Biochemist: The target is an ADF-H domain-containing protein from Nocardia, possibly just one domain of it. The binder is a nanobody.

The target sequence: MHLSLDSAHGELDDFLADRVPNRYVRLRLRDEHTISPMDDGVAASFDDLLDDLPEAEACWVLVHFGYADSDGDRIIEPVILSWAPPAMRGSAGAQLVLGARDIALRLTEPVPQILLTRRMSHQDVAQFLRSRH

The starting nanobody: EVQLVESGGGLVQPGGSLRLSCTASGMKGEVILMGWYRQAPGNQRELAATIEDSGDTLYADSVKGRFTISRDKNTVYLQMNSLKPEDTAVYYCHLVTLKGGLELNDYWGQGTQVTVSS

The two are predicted to dock like this:
């Protein structure tokens, strides 16, 4: 553990309890030691959620990602998206990567962690998740 | 299979020094971060130091000025100076990879004991 999630426990608990497609929590680094919520809700679409990513600020998005697997079965799966906007090109900062780990440890189940350095579509993420089989 | 081979732990007196090393092999993907965590008895595993592929470093406040992290390719080193009894812990090598430009995965060593005692 490196960063405090004390200000986000309620939002994380609500997220885990409400497993509907596009339910999300957006988190940011408040200071050198603290992760705090930006907002939460249910997005109209995954692509709309990604359109709202900050252009000049790194953040994390937890989302219940809905897709059809390779057999055609409907899956809803929590995912941690670590957003490193193009303005931060070169490397994901250690805080972003380690913060994703601290968030994952707080979530009482294994959750895929995806690094976004550019916008990805719903289909791109779905194809990645299918390939993990 | 990802393998992390740690060395350099041991018993040392207060004020002494140790150097830890860890070599990573078998990765699928780019190594983007290597570092060291530590776990004292009764505590959670906590960050001690990490180094990015860029060379940028991050240290826990409790070790700043005493510990130095460095990296040569897939080997990470932790130079620990001015050791205190509070530094007694199992030290774990930590590796983060980026597979296919998208997926972050992390890996842990088996841990090496560092004991600072008179």
């Amino acid at each position: 553990m490196h960063l405090s999630l004390d200000s986000a426990h309620g939002e994380l608990d609500d997220f885990l309890a409400d497993r509907v497609p596009n339910r999300y929590v957006r988190l940011r680094l408040r200071d050198e030691h603290t992760i705090s919520p930006m907002d939460d809700g249910v997005a109209a679409s995954f692509d709309d959620l990604l359109d709202d990513l900050p252009e000049a600020e790194a953040c994390w998005v937890l989302v219940h990602f809905g897709y059809a697997d390779s057999d055609g079965d409907r899956i809803i799966e929590p995912v941690i998206l670590s957003w490193a906007p193009p303005a931060m090109r070169g490397s994901a900062g250690a805080q972003l990567v380690l913060g994703a780990r601290d968030i994952a440890l707080r979530l009482t189940e294994p959750v895929p962690q995806i690094l976004l350095t550019r916008r990805m579509s719903h289909q791109d993420v779905a194809q990645f998740l299918r390939s993990r089989h | 299979e990802v393998q992390l081979v740690e060395s350099g732990g041991g018993l040392v007196q207060p004020g002494g020094s140790l150097r830890l090393s860890c070599t990573a092999s078998g990765m699928k993907g780019e190594v983007i971060l290597m570092g060291w965590y530590r776990q004292a008895p009764g505590n959670q595993r906590e960050l001690a130091a990490t180094i990015e592929d860029s060379g940028d470093t991050l240290y826990a406040d409790s070790v700043k000025g005493r510990f130095t992290i460095s990296r040569d390719k897939n080997t990470v080193y932790l130079q620990m100076n001015s050791l205190k009894p509070e530094d007694t812990a199992v030290y774990y090598c930590h590796l983060v990879t980026l597979k296919g430009g998208l997926e972050l995965n992390d890996y842990w060593g088996q841990g090496t004991q560092v004991t600072v005692s008179s």

Where is the site?

Structural biologist: It spans the helix from target A94 to R101, the strand from Q113 to L115, the region around F128 and R132, and the N-terminus. Numbering is sequential along each chain, with no antibody scheme. All structures and effects on binding here are computed, not measured.

Biochemist: Is binding lower or higher after D106->R, in the binder's CDR3?

Structural biologist: Much lower, by prediction. D106 forms a salt bridge with target R101, whereas this candidate has no reliable pose. Facing one positive charge with another probably explains it.

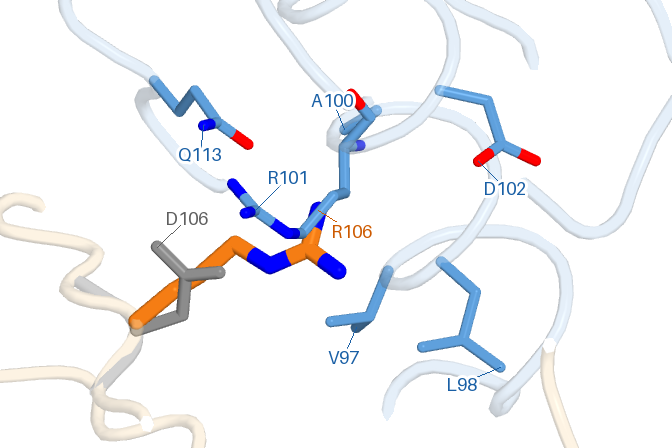
D106->R laid onto the earlier pose near target R101, with the old side chain gray, the new one orange and target residues blue. Throughout, dashed lines are the polar contacts of just the one model drawn; the text counts only contacts that most of the models share.

Biochemist: Is binding impaired by E52->L/L98->Y/D106->W, across CDR2 and CDR3?

Structural biologist: Yes, it is predicted to suffer. L52 still touches target A94 but loses the glutamate's hydrogen bond to that backbone and its contact with G93. Y98 keeps the contact with target L115. W106 lies against target V97, L98 and R101, without a salt bridge. The lost polar bonds may outweigh the added packing.

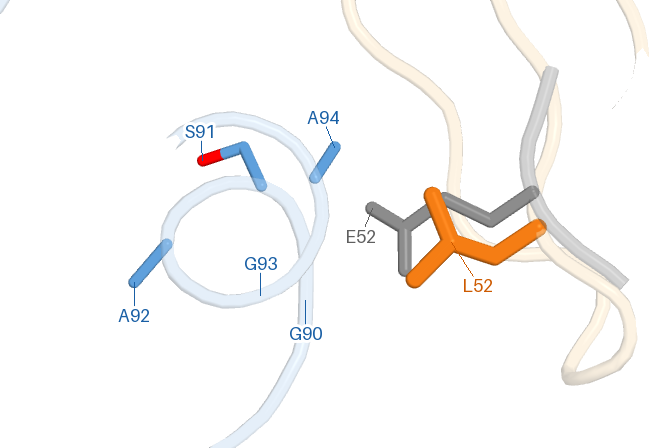
E52->L beside target G93 and A94.

Biochemist: Does N105->Q, in CDR3, leave binding intact?

Structural biologist: Yes, and predicted binding improves. Neither amide steadily touches the target, so contacts don't explain the gain. Q105 joins the running best.

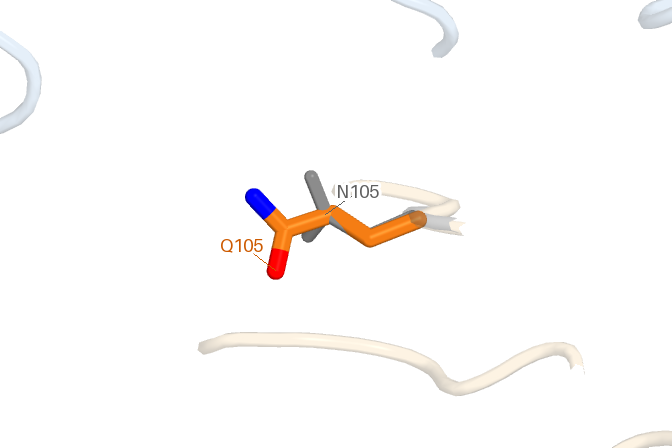
N105->Q, with no target residue close enough to draw.

Biochemist: Suppose we introduce I32->P/V96->I/L98->I, in CDR1 and CDR3. What happens?

Structural biologist: Predicted binding falls sharply. Binder I32 grazes target V97, binder V96 rests against it, and binder L98 meets target L115. The candidate cannot be placed with confidence. Proline may distort CDR1, or the isoleucines may fit poorly; the effects can't be separated.

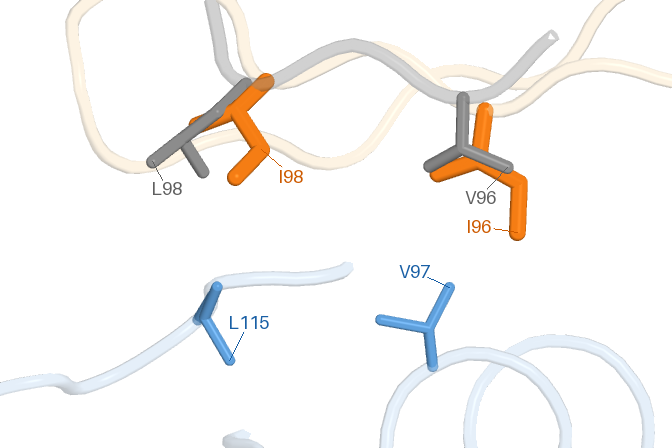
V96->I/L98->I near target V97 and L115.

Biochemist: Is binding lower or higher after D106->E?

Structural biologist: Far lower in the prediction. The longer acid keeps the salt bridge to target R101 and also packs against it, so the contacts don't account for the drop. Preserving charge is no guarantee.

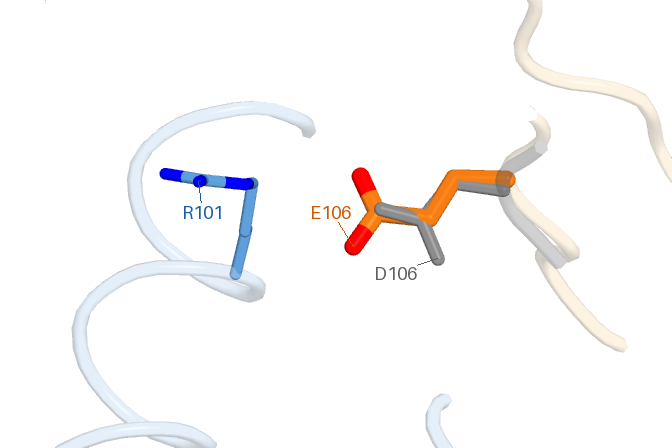
D106->E beside target R101.

Biochemist: Is binding impaired by K99->Y, in CDR3?

Structural biologist: No, it is expected to be preserved. Lysine and tyrosine both only brush target F128, so the ring adds little here. The running best keeps K99.

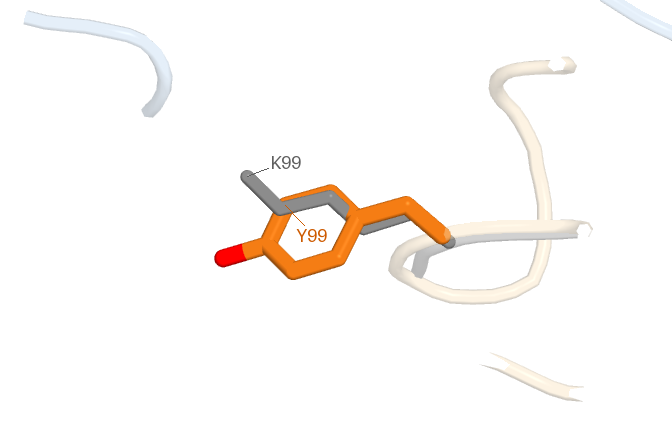
K99->Y, with no target residue near enough to show.

Biochemist: Does T97->L, also in CDR3, leave binding intact?

Structural biologist: Yes, essentially untouched as modelled. Neither side chain makes lasting contact with the target, so the extra hydrophobic surface presumably goes unused. T97 stays.

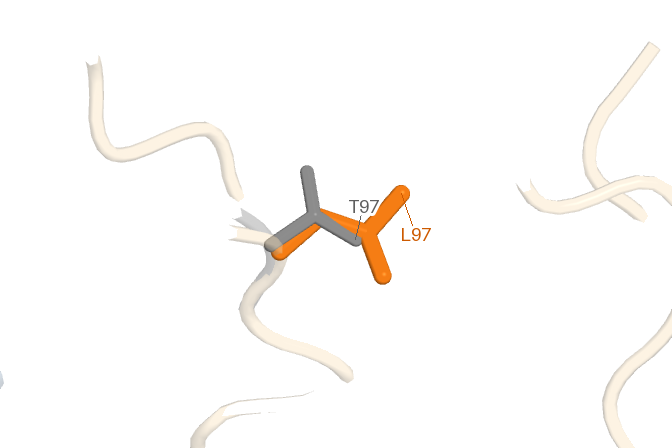
T97->L, with no target residue in drawing range.

Biochemist: What happens with E52->L/L58->I/D106->E, in CDR2 and CDR3?

Structural biologist: Computed binding decreases greatly. In the running best, E52 hydrogen-bonds to target A94, L58 lies against target A94 and Q95, and D106 pairs with target R101. The candidate has no dependable pose. D106->E was already costly alone, so the CDR2 replacements need not be responsible.

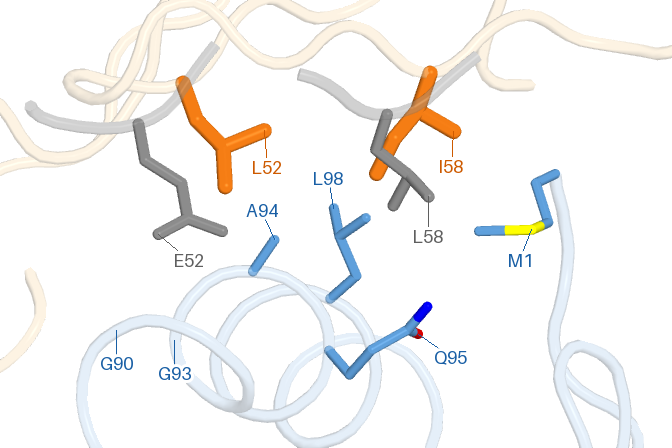
E52->L/L58->I near target G93, A94 and Q95.

Biochemist: Is binding lower or higher after G29->F, in CDR1?

Structural biologist: Higher, according to the prediction. Neither residue holds a contact with the target, but binder I32 now settles against target V97, and binder L104 against target Q113. Replacing a flexible glycine may steady the loops indirectly. F29 is carried forward.

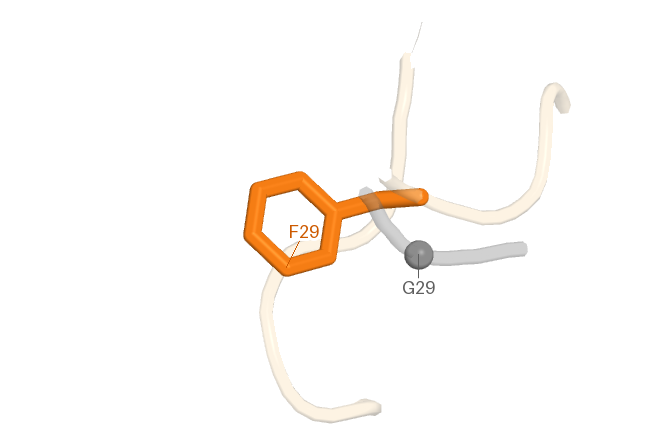
G29->F, with no target residue close enough to draw.

Biochemist: Is binding impaired by L58->F, in CDR2?

Structural biologist: Yes, severely, as computed. L58 nestles among target H2, A94 and Q95, and with phenylalanine no convincing pose emerges. The rigid ring may not fit between the N-terminus and the helix.

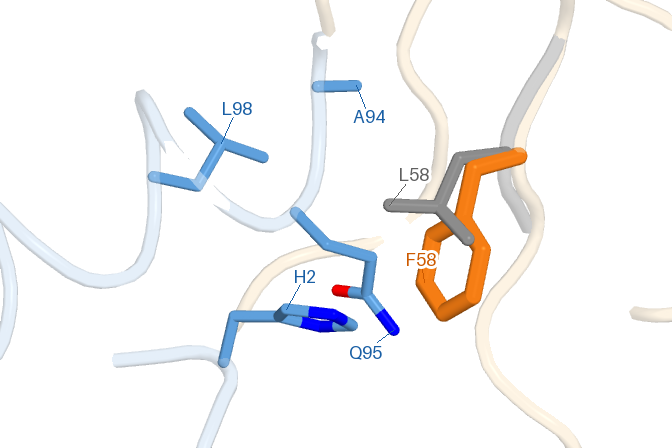
L58->F laid onto the earlier pose near target H2, A94 and Q95.

Biochemist: Does L58->K leave binding intact?

Structural biologist: No, predicted binding is badly impaired, again without a trustworthy pose. Lysine would bring a charge into the spot leucine fills. Together with the phenylalanine result, this suggests a need for a compact, nonpolar side chain.

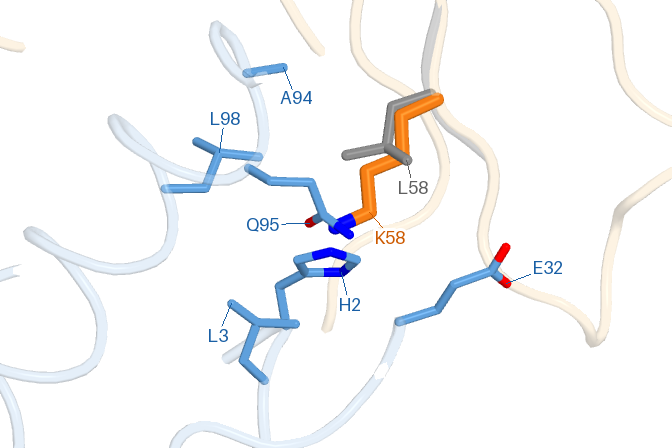
L58->K laid onto the earlier pose near target H2, E32, A94 and Q95.

Biochemist: Say we introduce I32->V, in CDR1. What happens?

Structural biologist: Predicted binding stays put. The shorter valine loses hold of target V97, and binder L104 stops packing against target Q113. Both contacts appear dispensable, which cautions against using them to explain the gain from F29. I32 remains.

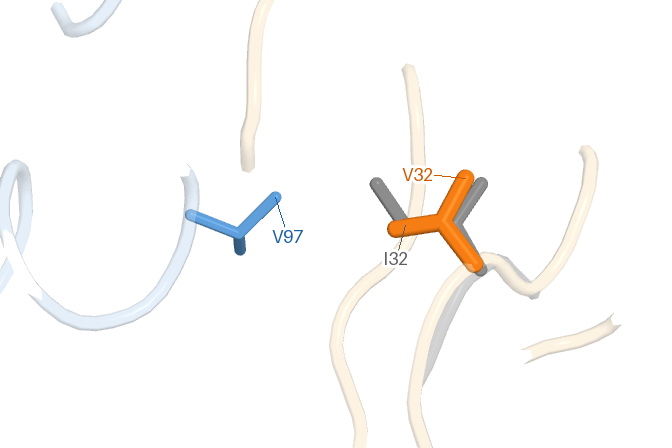
I32->V beside target V97.

Biochemist: Is binding lower or higher after L33->F, next door?

Structural biologist: Much lower, the prediction says. L33 sits against target A94, V97 and L98, a hydrophobic face of the helix. The candidate's placement is uncertain, perhaps because the ring crowds a surface that leucine already covers.

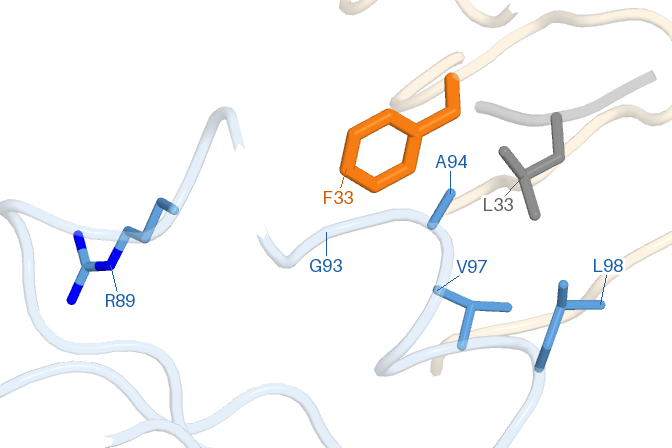
L33->F near target A94, V97 and L98.

Biochemist: Is binding impaired by E103->S, in CDR3?

Structural biologist: Yes, heavily, in the model. E103 lies along target F128 and R132 and forms a salt bridge with the arginine. Serine keeps only the F128 contact, so the glutamate's reach and charge probably matter.

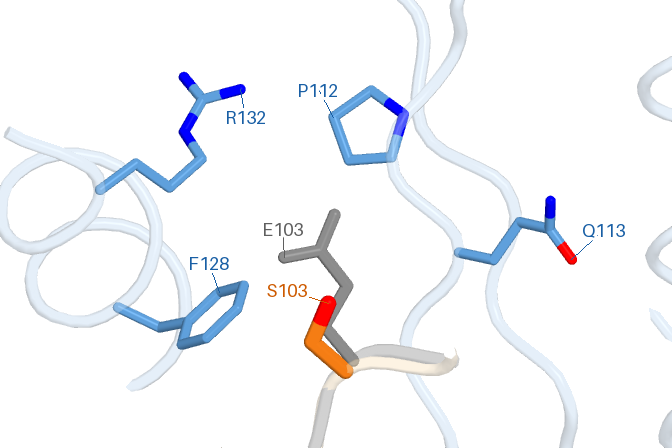
E103->S near target F128 and R132.

Biochemist: Does L104->N, the next residue along, leave binding intact?

Structural biologist: No, a large loss is predicted. Asparagine keeps the backbone hydrogen bond to target Q113 but gives up leucine's packing against V97, Q113 and L115. Binder I32 also slips off target V97. This pocket between helix and strand seems to need nonpolar bulk.

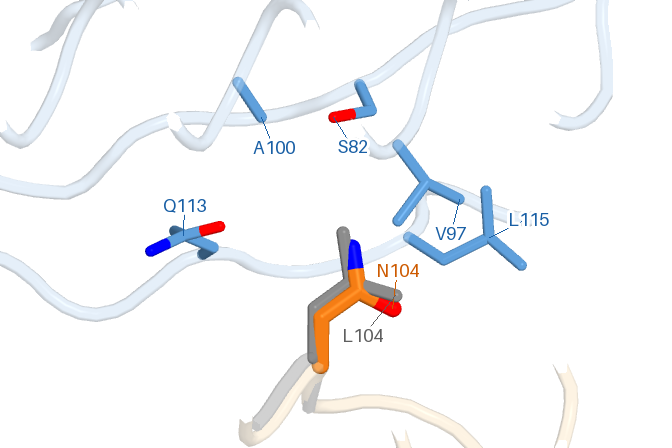
L104->N among target V97, Q113 and L115.

Biochemist: What happens if we combine K99->Y/L104->F/D106->E in CDR3?

Structural biologist: Predicted binding increases. F104 keeps leucine's contacts and the backbone bond, and also reaches target S82 and A100. Y99 now rests on target F128, while E106 packs against target R101 and retains the salt bridge. Fuller filling of the pocket is plausible, but F104 is not tested alone. On an earlier background Y99 was neutral and E106 very costly, so context evidently matters. All three enter the running best.

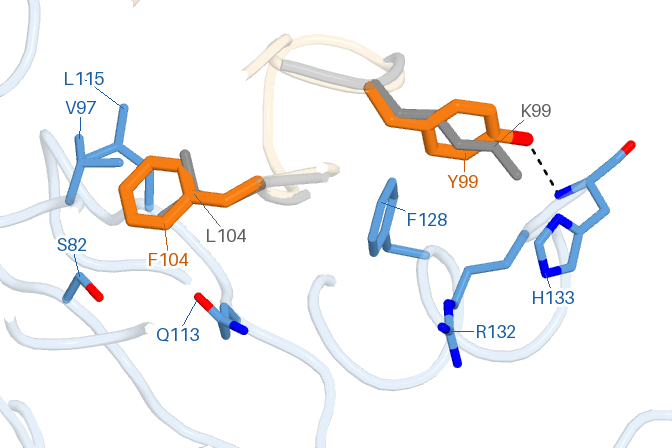
L104->F/K99->Y near target S82, V97, Q113, L115 and F128.

Biochemist: Is binding lower or higher after L33->F/D53->G/L102->Y, one in each CDR?

Structural biologist: Far lower, as computed, with no credible pose. L33 covers the target helix, D53 has no steady contact, and L102 touches target M120 and F128 while its backbone bonds to L115. L33->F was very damaging alone, so this says little about the other replacements.

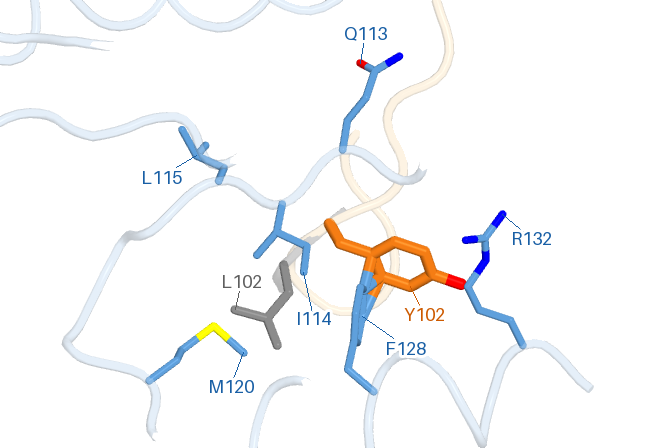
L102->Y near target L115, M120 and F128.

Biochemist: Is binding impaired by Y99->K/F104->L/Q105->N, restoring those starting residues?

Structural biologist: Yes, the predicted loss is large. K99 lets go of target F128, L104 no longer reaches target S82 or A100, and position 105 still makes no steady contact. E106 remains, so this fits the idea that it is tolerated only alongside some of those neighbours.

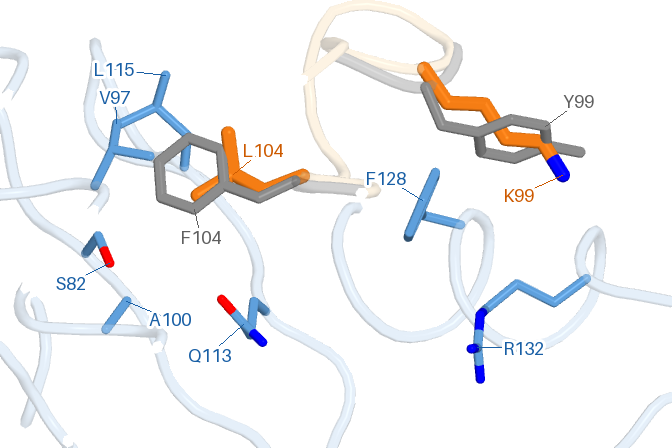
F104->L/Y99->K near target S82, A100 and F128.

Biochemist: Which design is best overall?

Structural biologist: The one carrying G29->F/K99->Y/L104->F/N105->Q/D106->E. It is predicted to bind far better than the start, with a confidently modelled interface.

Its sequence: EVQLVESGGGLVQPGGSLRLSCTASGMKFEVILMGWYRQAPGNQRELAATIEDSGDTLYADSVKGRFTISRDKNTVYLQMNSLKPEDTAVYYCHLVTLYGGLEFQEYWGQGTQVTVSS

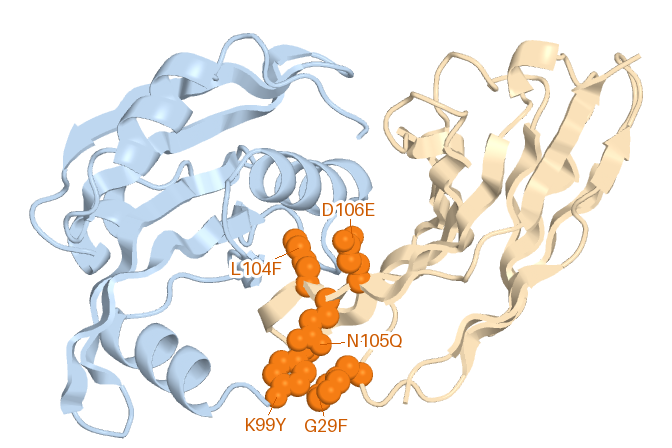
The final complex, target pale blue and binder pale orange, with side chains that differ from the start as orange spheres.

Biochemist: So what does this target want from a binder?

Structural biologist: The predictions favor a CDR3 running along the target strand, with backbone hydrogen bonds from binder L102 to target L115 and from binder F104 to target Q113. Position 104 needs a large hydrophobe. Acids at binder 103 and 106 meet target R132 and R101; glutamate suits 103, while at 106 it is favored only in the design that also has Y99 and F104.

Against the target helix, they favor leucine at binder 33 and 58. Binder E52 bonds to the helix backbone and framework R45 and L47 hold target M1, though their worth is not isolated. F29 and Q105 appear to help without steady contact.

They argue against phenylalanine at binder 33 or 58, lysine at 58, a short neutral residue at 103, a polar one at 104, and a positive charge facing target R101.